Scientist: How does a nanobody grip a site where greasy helix side chains lie beside exposed backbone and acidic residues? Any polar group it buries loses water and needs a new partner. The target is a polymerase nucleotidyl transferase domain-containing protein from the Terrabacteria group.

Target sequence: MDPIVGDRLEEVAALCRAANIRRLDLFGSAALGTVDPETSDLDYVVDLGEYEPGVAMRYLRFAEALGTLFGRAVDLGTVPSIKDPTFKAEVDRTSRRIFGEQ

Starting nanobody: QVQLQESGGGLVQAGGSLRLSCAASGNIDGIDAPGWYRQAPGKERELVAGIMGNGLTDYADSVKGRFTISRDNAKNTVYLQMNSLKPEDTAVYYCAVIEVDFPRFSSGNFYWGQGTQVTVSS

Colleague: Structures and outcomes here are computed, not measured, with each effect judged by comparing predicted interfaces. Numbering runs sequentially along each chain, without an antibody scheme. Each design makes swaps in the parent sequence, the best nanobody so far.

Scientist: What happens with asparagine 54 to tryptophan? That CDR2 asparagine rests against target Tyr51.

Colleague: It is a much poorer predicted binder, with no reliable placement on the target. The indole may be too bulky there.

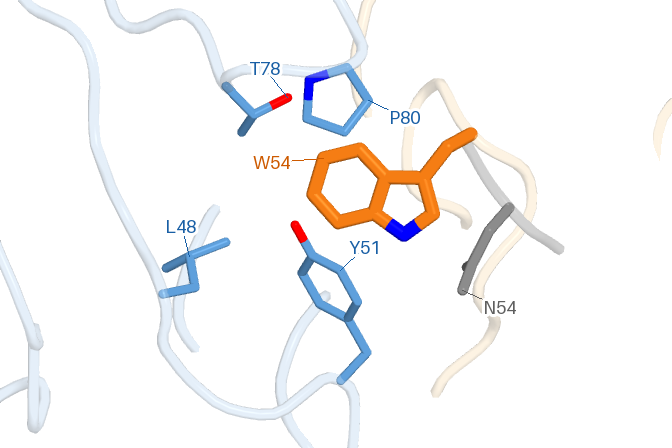
Asparagine 54 to tryptophan near target Tyr51 and Thr78, with the old side chain gray, the new one orange and target residues blue. Each close-up shows one of several predicted models, with close polar atoms joined by dashes; the description keeps to bonds found in a majority of the models.

Scientist: And phenylalanine 110 to alanine, in CDR3? The ring lies against target Leu60, Ala63 and Glu64.

Colleague: Predicted binding is about the same, so the parent sequence stays. The alanine makes no lasting contact, but the nanobody shifts and its Asp32 reaches target Tyr51 and Thr78, perhaps compensating.

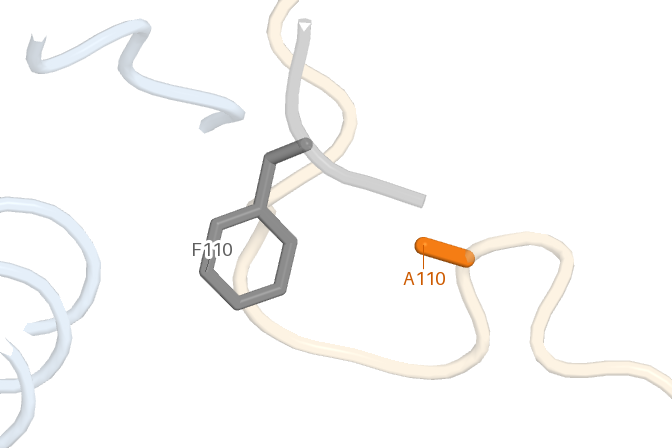
Phenylalanine 110 to alanine, with the old binder overlaid on the new pose and no target residue near enough to draw.

Scientist: Binder Met52 nestles among target Tyr51, Val55, Ala56 and Tyr59. What about methionine 52 to phenylalanine?

Colleague: That gives a poorer predicted binder, whose position is uncertain. A rigid ring probably cannot follow this surface as a flexible chain does.

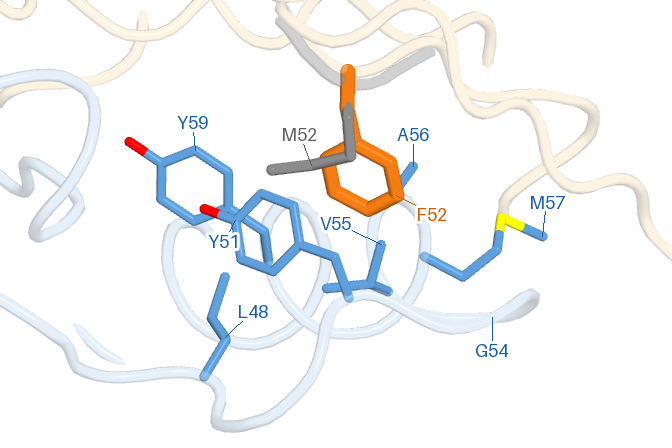
Methionine 52 to phenylalanine, overlaid on the earlier pose near target Tyr51, Val55 and Tyr59.

Scientist: Take aspartate 58 to phenylalanine, arginine 104 to histidine and glycine 108 to arginine together. The aspartate hydrogen-bonds to the target backbone from Gly54 to Met57, the arginine has no regular partner, and the glycine skims target Asp41 and Ala73 through Asp75.

Colleague: This design is a far poorer predicted binder and finds no convincing fit. I suspect the lost aspartate bonds, though the swaps aren't separated.

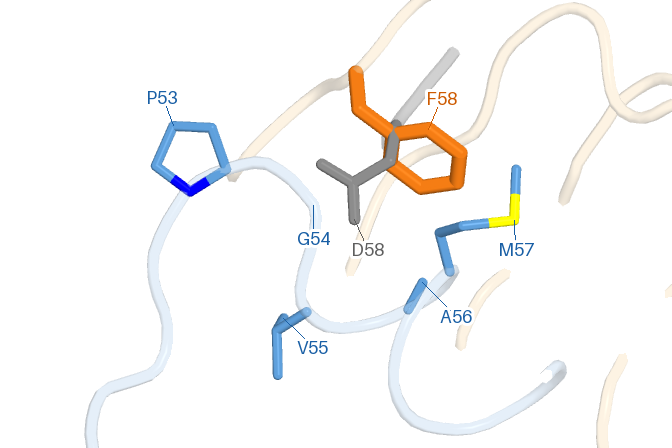
Aspartate 58 to phenylalanine beside target Pro53 through Met57.

Scientist: What of arginine 104 to tyrosine, phenylalanine 105 to lysine and glycine 108 to tryptophan? The arginine is free, and the other two graze the target around Asp41.

Colleague: Together they make a poorer predicted binder. The lysine and tryptophan only brush target Asp75, while binder Asn109 loses its backbone hydrogen bond and packing there. The new side chains may disturb the loop's seating.

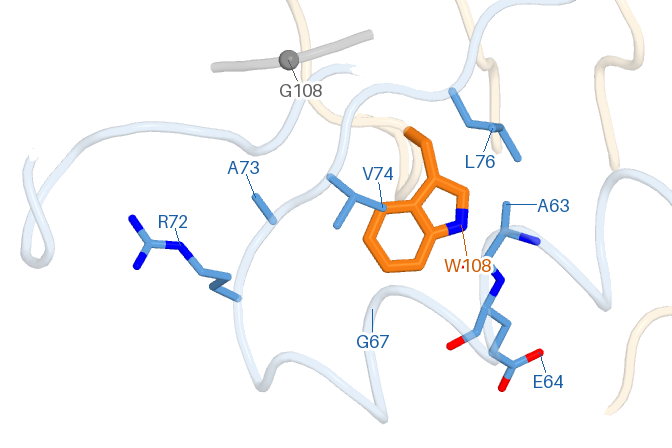
Glycine 108 to tryptophan near target Val74 and Leu76, with the old binder overlaid on the new pose.

Scientist: How about methionine 52 to histidine with phenylalanine 110 to isoleucine? Both old residues lean on a target helix, around Tyr59 and Ala63 respectively.

Colleague: The result is a much poorer predicted binder with no dependable pose. Since binder position 110 tolerates alanine, the polar histidine is the likelier cause, but branched isoleucine could contribute.

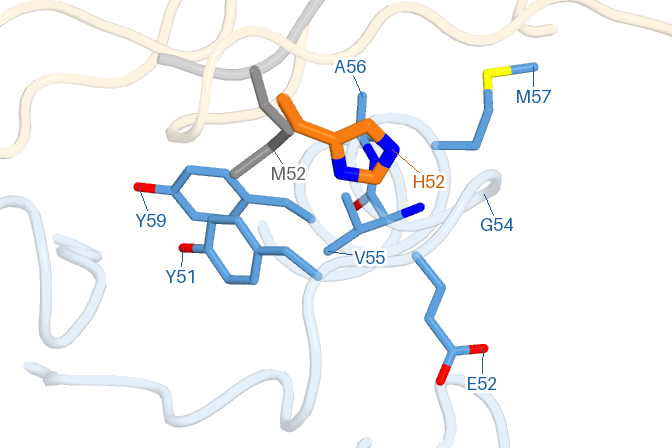
Methionine 52 to histidine, overlaid on the earlier pose near target Tyr51, Ala56 and Tyr59.

Scientist: And glycine 50 to glutamate? The glycine just reaches target Ala56, Met57 and Leu60.

Colleague: A far poorer predicted binder, with no clear docking. Light contact need not mean spare room: glutamate probably forces bulk and charge against a nonpolar surface.

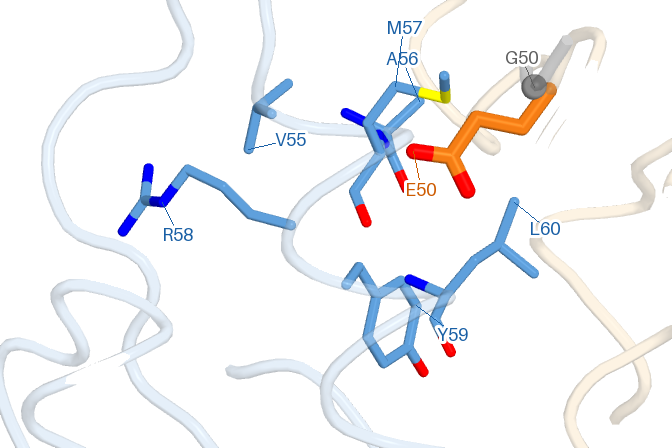
Glycine 50 to glutamate, overlaid on the earlier pose near target Ala56, Met57 and Leu60.

Scientist: What does aspartate 58 to asparagine do, where the aspartate bonds to the target backbone at Gly54 through Met57?

Colleague: It makes a much poorer predicted binder that cannot be placed reliably. A target helix begins there, and helix starts expose backbone NH groups that favor negative charge. Asparagine keeps the shape but loses the charge and trades an acceptor for a donor, so the carboxylate itself seems to matter.

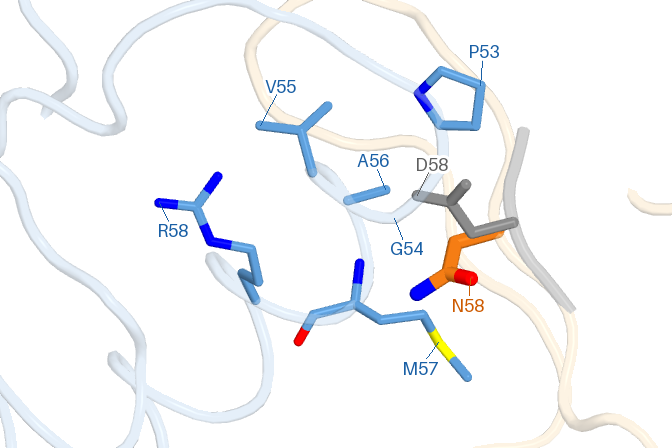
Aspartate 58 to asparagine, overlaid on the earlier pose beside target Gly54 through Met57.

Scientist: Binder Phe102 meets target Phe87. What about phenylalanine 102 to leucine?

Colleague: It is neither a better nor a poorer predicted binder to speak of, and isn't kept. Leucine only grazes target Phe87, suggesting that the ring contact adds little in this parent sequence.

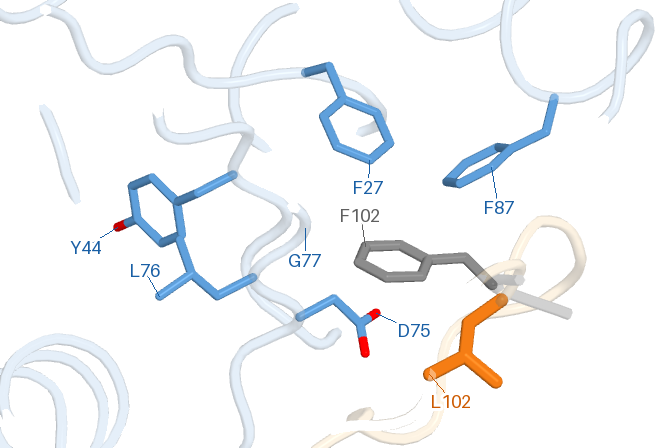
Phenylalanine 102 to leucine near target Phe27, Leu76 and Phe87.

Scientist: Consider leucine 56 to aspartate, phenylalanine 102 to isoleucine and glycine 108 to glutamine. The leucine contacts target Tyr51 and Glu52, the phenylalanine target Phe87, and the glycine lies near target Asp75.

Colleague: That is a far poorer predicted binder, lacking a settled pose. Repulsion between the aspartate and target Glu52 is plausible, but no swap is isolated.

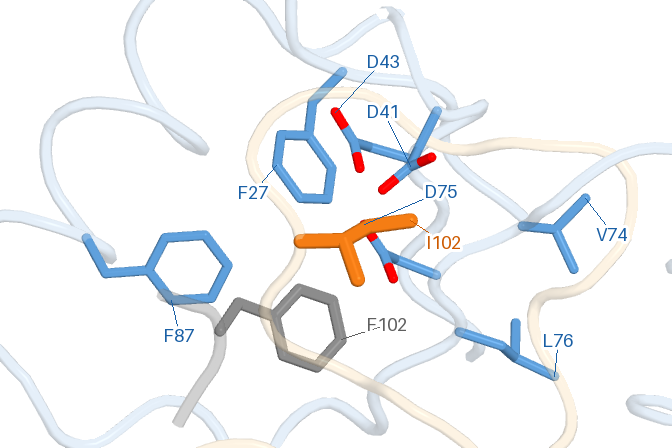
Phenylalanine 102 to isoleucine, overlaid on the earlier pose near target Phe27 and Phe87.

Scientist: In CDR1, what about alanine 33 to isoleucine? The methyl group sits against target Tyr59 and Leu60.

Colleague: The nanobody becomes a much poorer predicted binder, with no trustworthy fit. Alanine probably fills the available space already.

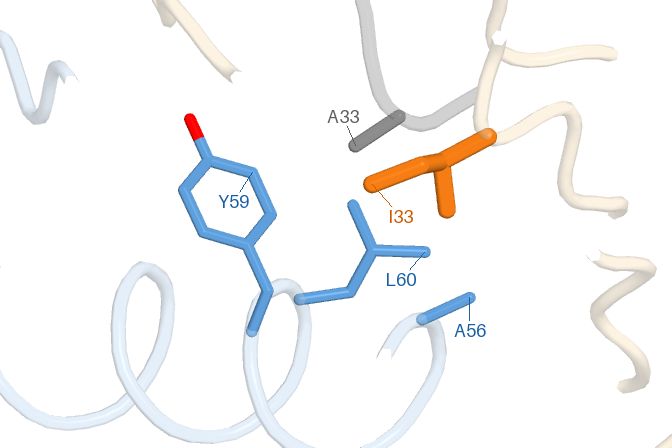
Alanine 33 to isoleucine beside target Ala56, Tyr59 and Leu60.

Scientist: And isoleucine 98 to tyrosine with serine 106 to tyrosine? The isoleucine also presses on target Tyr59 and Leu60, and the serine skims target Asp41.

Colleague: The pair yields a poorer predicted binder of uncertain placement. Crowding at the helix could explain it, though either tyrosine may be responsible.

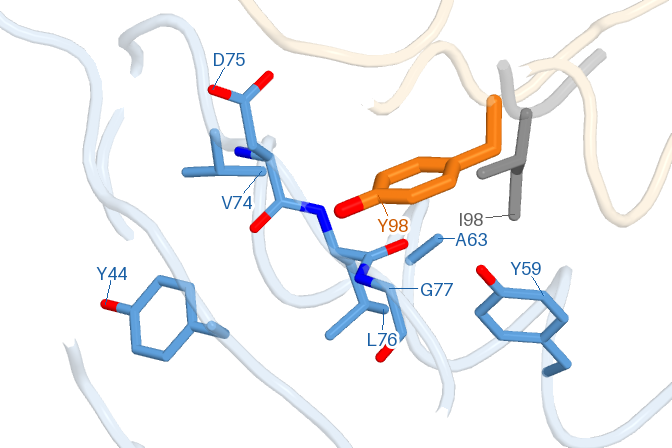
Isoleucine 98 to tyrosine, overlaid on the earlier pose near target Tyr59, Ala63 and Leu76.

Scientist: What about leucine 56 to proline, where the leucine lies against target Tyr51 and Glu52?

Colleague: This is a better predicted binder and becomes the parent sequence. Proline contacts target Val55 instead. Its compact ring may suit that nonpolar neighbor in this setting.

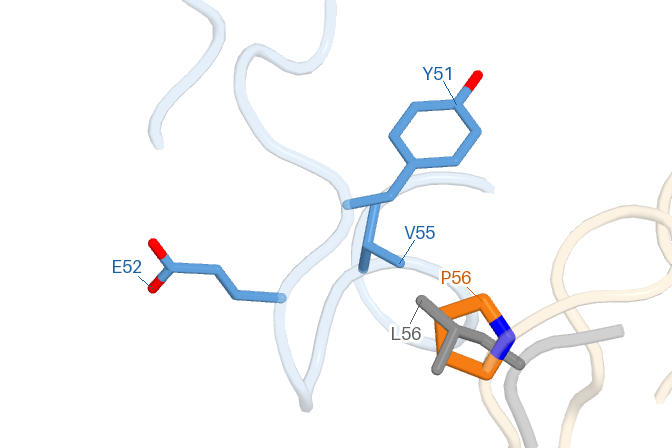
Leucine 56 to proline beside target Tyr51, Glu52 and Val55.

Scientist: Now proline 103 to glycine, phenylalanine 105 to serine and serine 106 to glycine. In this parent sequence the phenylalanine rests on target Phe87, the proline grazes it, and the serine brushes target Asp41.

Colleague: They give a better predicted binder, and all three carry forward. The binder's Gly103 backbone hydrogen-bonds to target Asp75, while its Ser105 and Gly106 touch lightly near target Asp41. Binder Phe102 gains target Phe27 and Leu76, and binder Asp32 bonds to target Tyr59, though packing against target Ser81 and a bond to target Asp41 go. A suppler, less bulky loop may let the ring settle deeper.

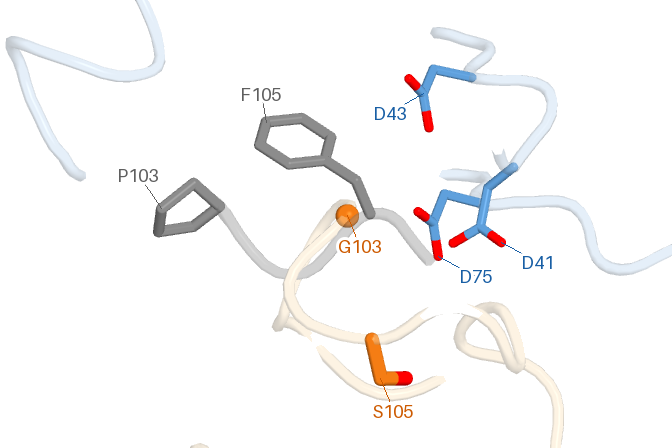
Proline 103 to glycine and phenylalanine 105 to serine near target Asp41, Asp43 and Asp75, with the old binder overlaid on the new pose.

Scientist: What about proline 56 to leucine with phenylalanine 110 to tryptophan? The proline contacts target Val55, and the phenylalanine target Ala63 and Glu64.

Colleague: That design is a poorer predicted binder. Leucine returns to target Tyr51 and Glu52, tryptophan meets target Leu60 and Ala63, and binder Phe102 loses target Leu76. The larger ring may displace CDR3, but that isn't isolated.

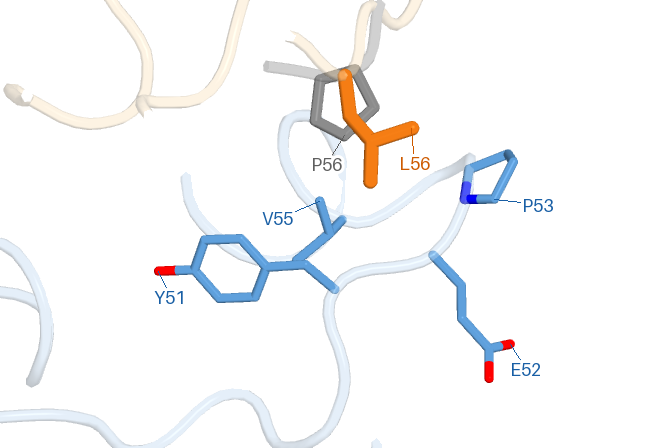
Proline 56 to leucine near target Tyr51, Glu52, Pro53 and Val55.

Scientist: Take glycine 106 to tyrosine, asparagine 109 to tyrosine and phenylalanine 110 to tyrosine. The glycine skims target Thr39, Asp41 and Ala73, the asparagine hydrogen-bonds along the target strand from Val74 to Leu76, and the phenylalanine meets target Ala63 and Glu64.

Colleague: A much poorer predicted binder results, without a credible pose. Tyrosine probably cannot reproduce the asparagine's bond to the target Leu76 backbone, and the added bulk may crowd the loop.

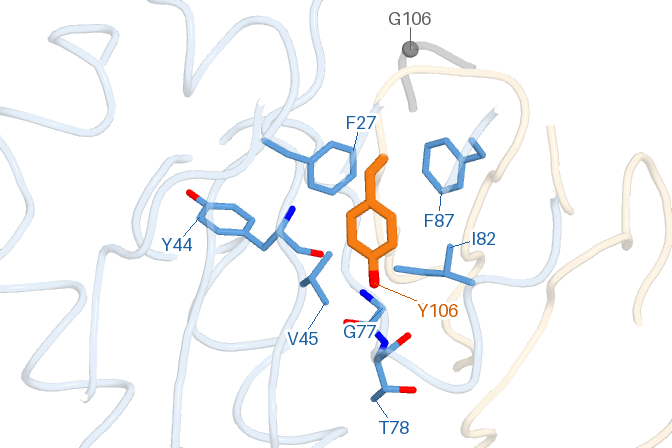
Glycine 106 to tyrosine, overlaid on the earlier pose near target Phe27, Ile82 and Phe87.

Scientist: And glycine 50 to lysine with phenylalanine 102 to tyrosine? The glycine grazes the target helix, and the ring now sits among target Phe27, Leu76, Gly77, Ile82 and Phe87.

Colleague: It is a far poorer predicted binder, and its docking is unresolved. Lysine, like glutamate, may simply not fit, and the tyrosine might bury an unpaired hydroxyl.

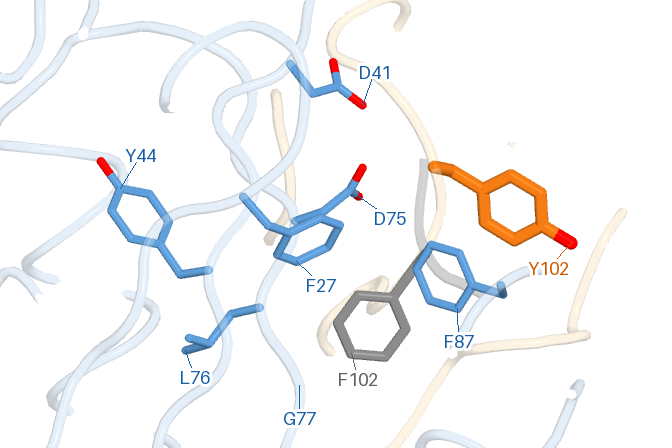
Phenylalanine 102 to tyrosine, overlaid on the earlier pose near target Phe27, Leu76 and Phe87.

Scientist: What of aspartate 32 to tryptophan with phenylalanine 102 to aspartate? The old aspartate bonds to target Tyr59, and the phenylalanine occupies that same pocket.

Colleague: These make a much poorer predicted binder. Tryptophan keeps a bond to target Tyr59 and reaches target Ser81, but binder Asp102 holds no contact. Binder Asp101 ends up near the like-charged target Asp75, which loses its bonds to the binder backbone. An emptied pocket and charge repulsion are the likely costs.

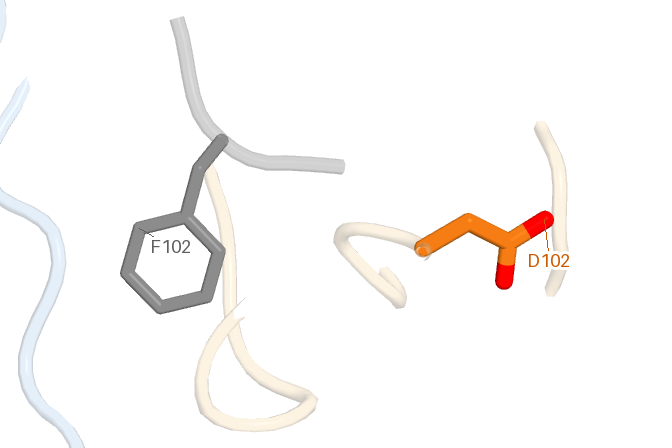
Phenylalanine 102 to aspartate, with the old binder overlaid on the new pose and no target residue near enough to draw.

Scientist: How about proline 34 to serine with proline 56 to leucine? The first brushes target Leu60, and the second rests on target Val55.

Colleague: This one is a better predicted binder, and both swaps are kept. Serine still only grazes target Leu60, leucine spans target Glu52 and Val55, and binder Asp32 gains a hydrogen bond to target Thr78. Serine may relax CDR1, but the contacts don't settle why leucine fares well here after losing to proline earlier.

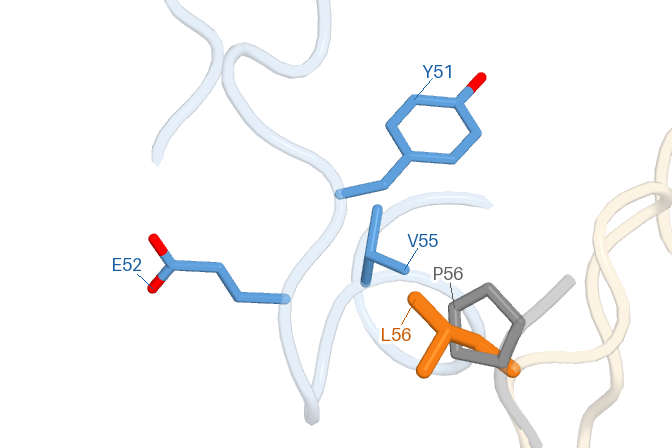
Proline 56 to leucine beside target Tyr51, Glu52 and Val55.

Scientist: Which design is best overall?

Colleague: That one, a far better predicted binder than the start. It carries Ser34, Gly103, Ser105 and Gly106, with the original Leu56 restored.

Its sequence is: QVQLQESGGGLVQAGGSLRLSCAASGNIDGIDASGWYRQAPGKERELVAGIMGNGLTDYADSVKGRFTISRDNAKNTVYLQMNSLKPEDTAVYYCAVIEVDFGRSGSGNFYWGQGTQVTVSS

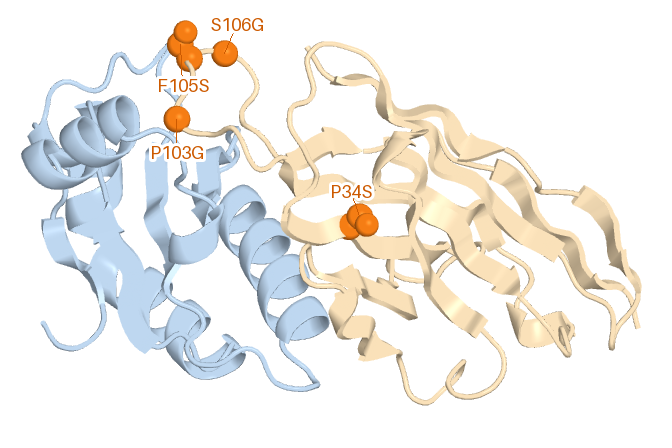
The final complex, with the target pale blue, the binder pale orange and side chains that differ from the start as orange spheres.

Scientist: So what does this target want from a binder?

Colleague: The predictions favor binder Asp58 capping the helix start at target Gly54 through Met57, binder Asn109 pairing with the target strand at Val74 through Leu76, and binder Asp32 bonding to target Tyr59 and Thr78. Against the helix, they favor the binder's small Ala33 and Gly50, flexible Met52 and aliphatic Ile98, with modest Asn54 nearby. They also favor a slim, flexible CDR3 that seats binder Phe102 among target Phe27, Leu76 and Phe87.

Binder position 56 takes proline or leucine depending on context, with leucine favored alongside Ser34, and the ring at 110 appears dispensable in the starting design. The predictions argue against added bulk at binder positions 33, 50 and 54, rings at 52 and loss of the charge at 58. Less certainly, they discourage large residues at 106 and 108, and acids facing the hydrophobic pocket or the target's own carboxylates.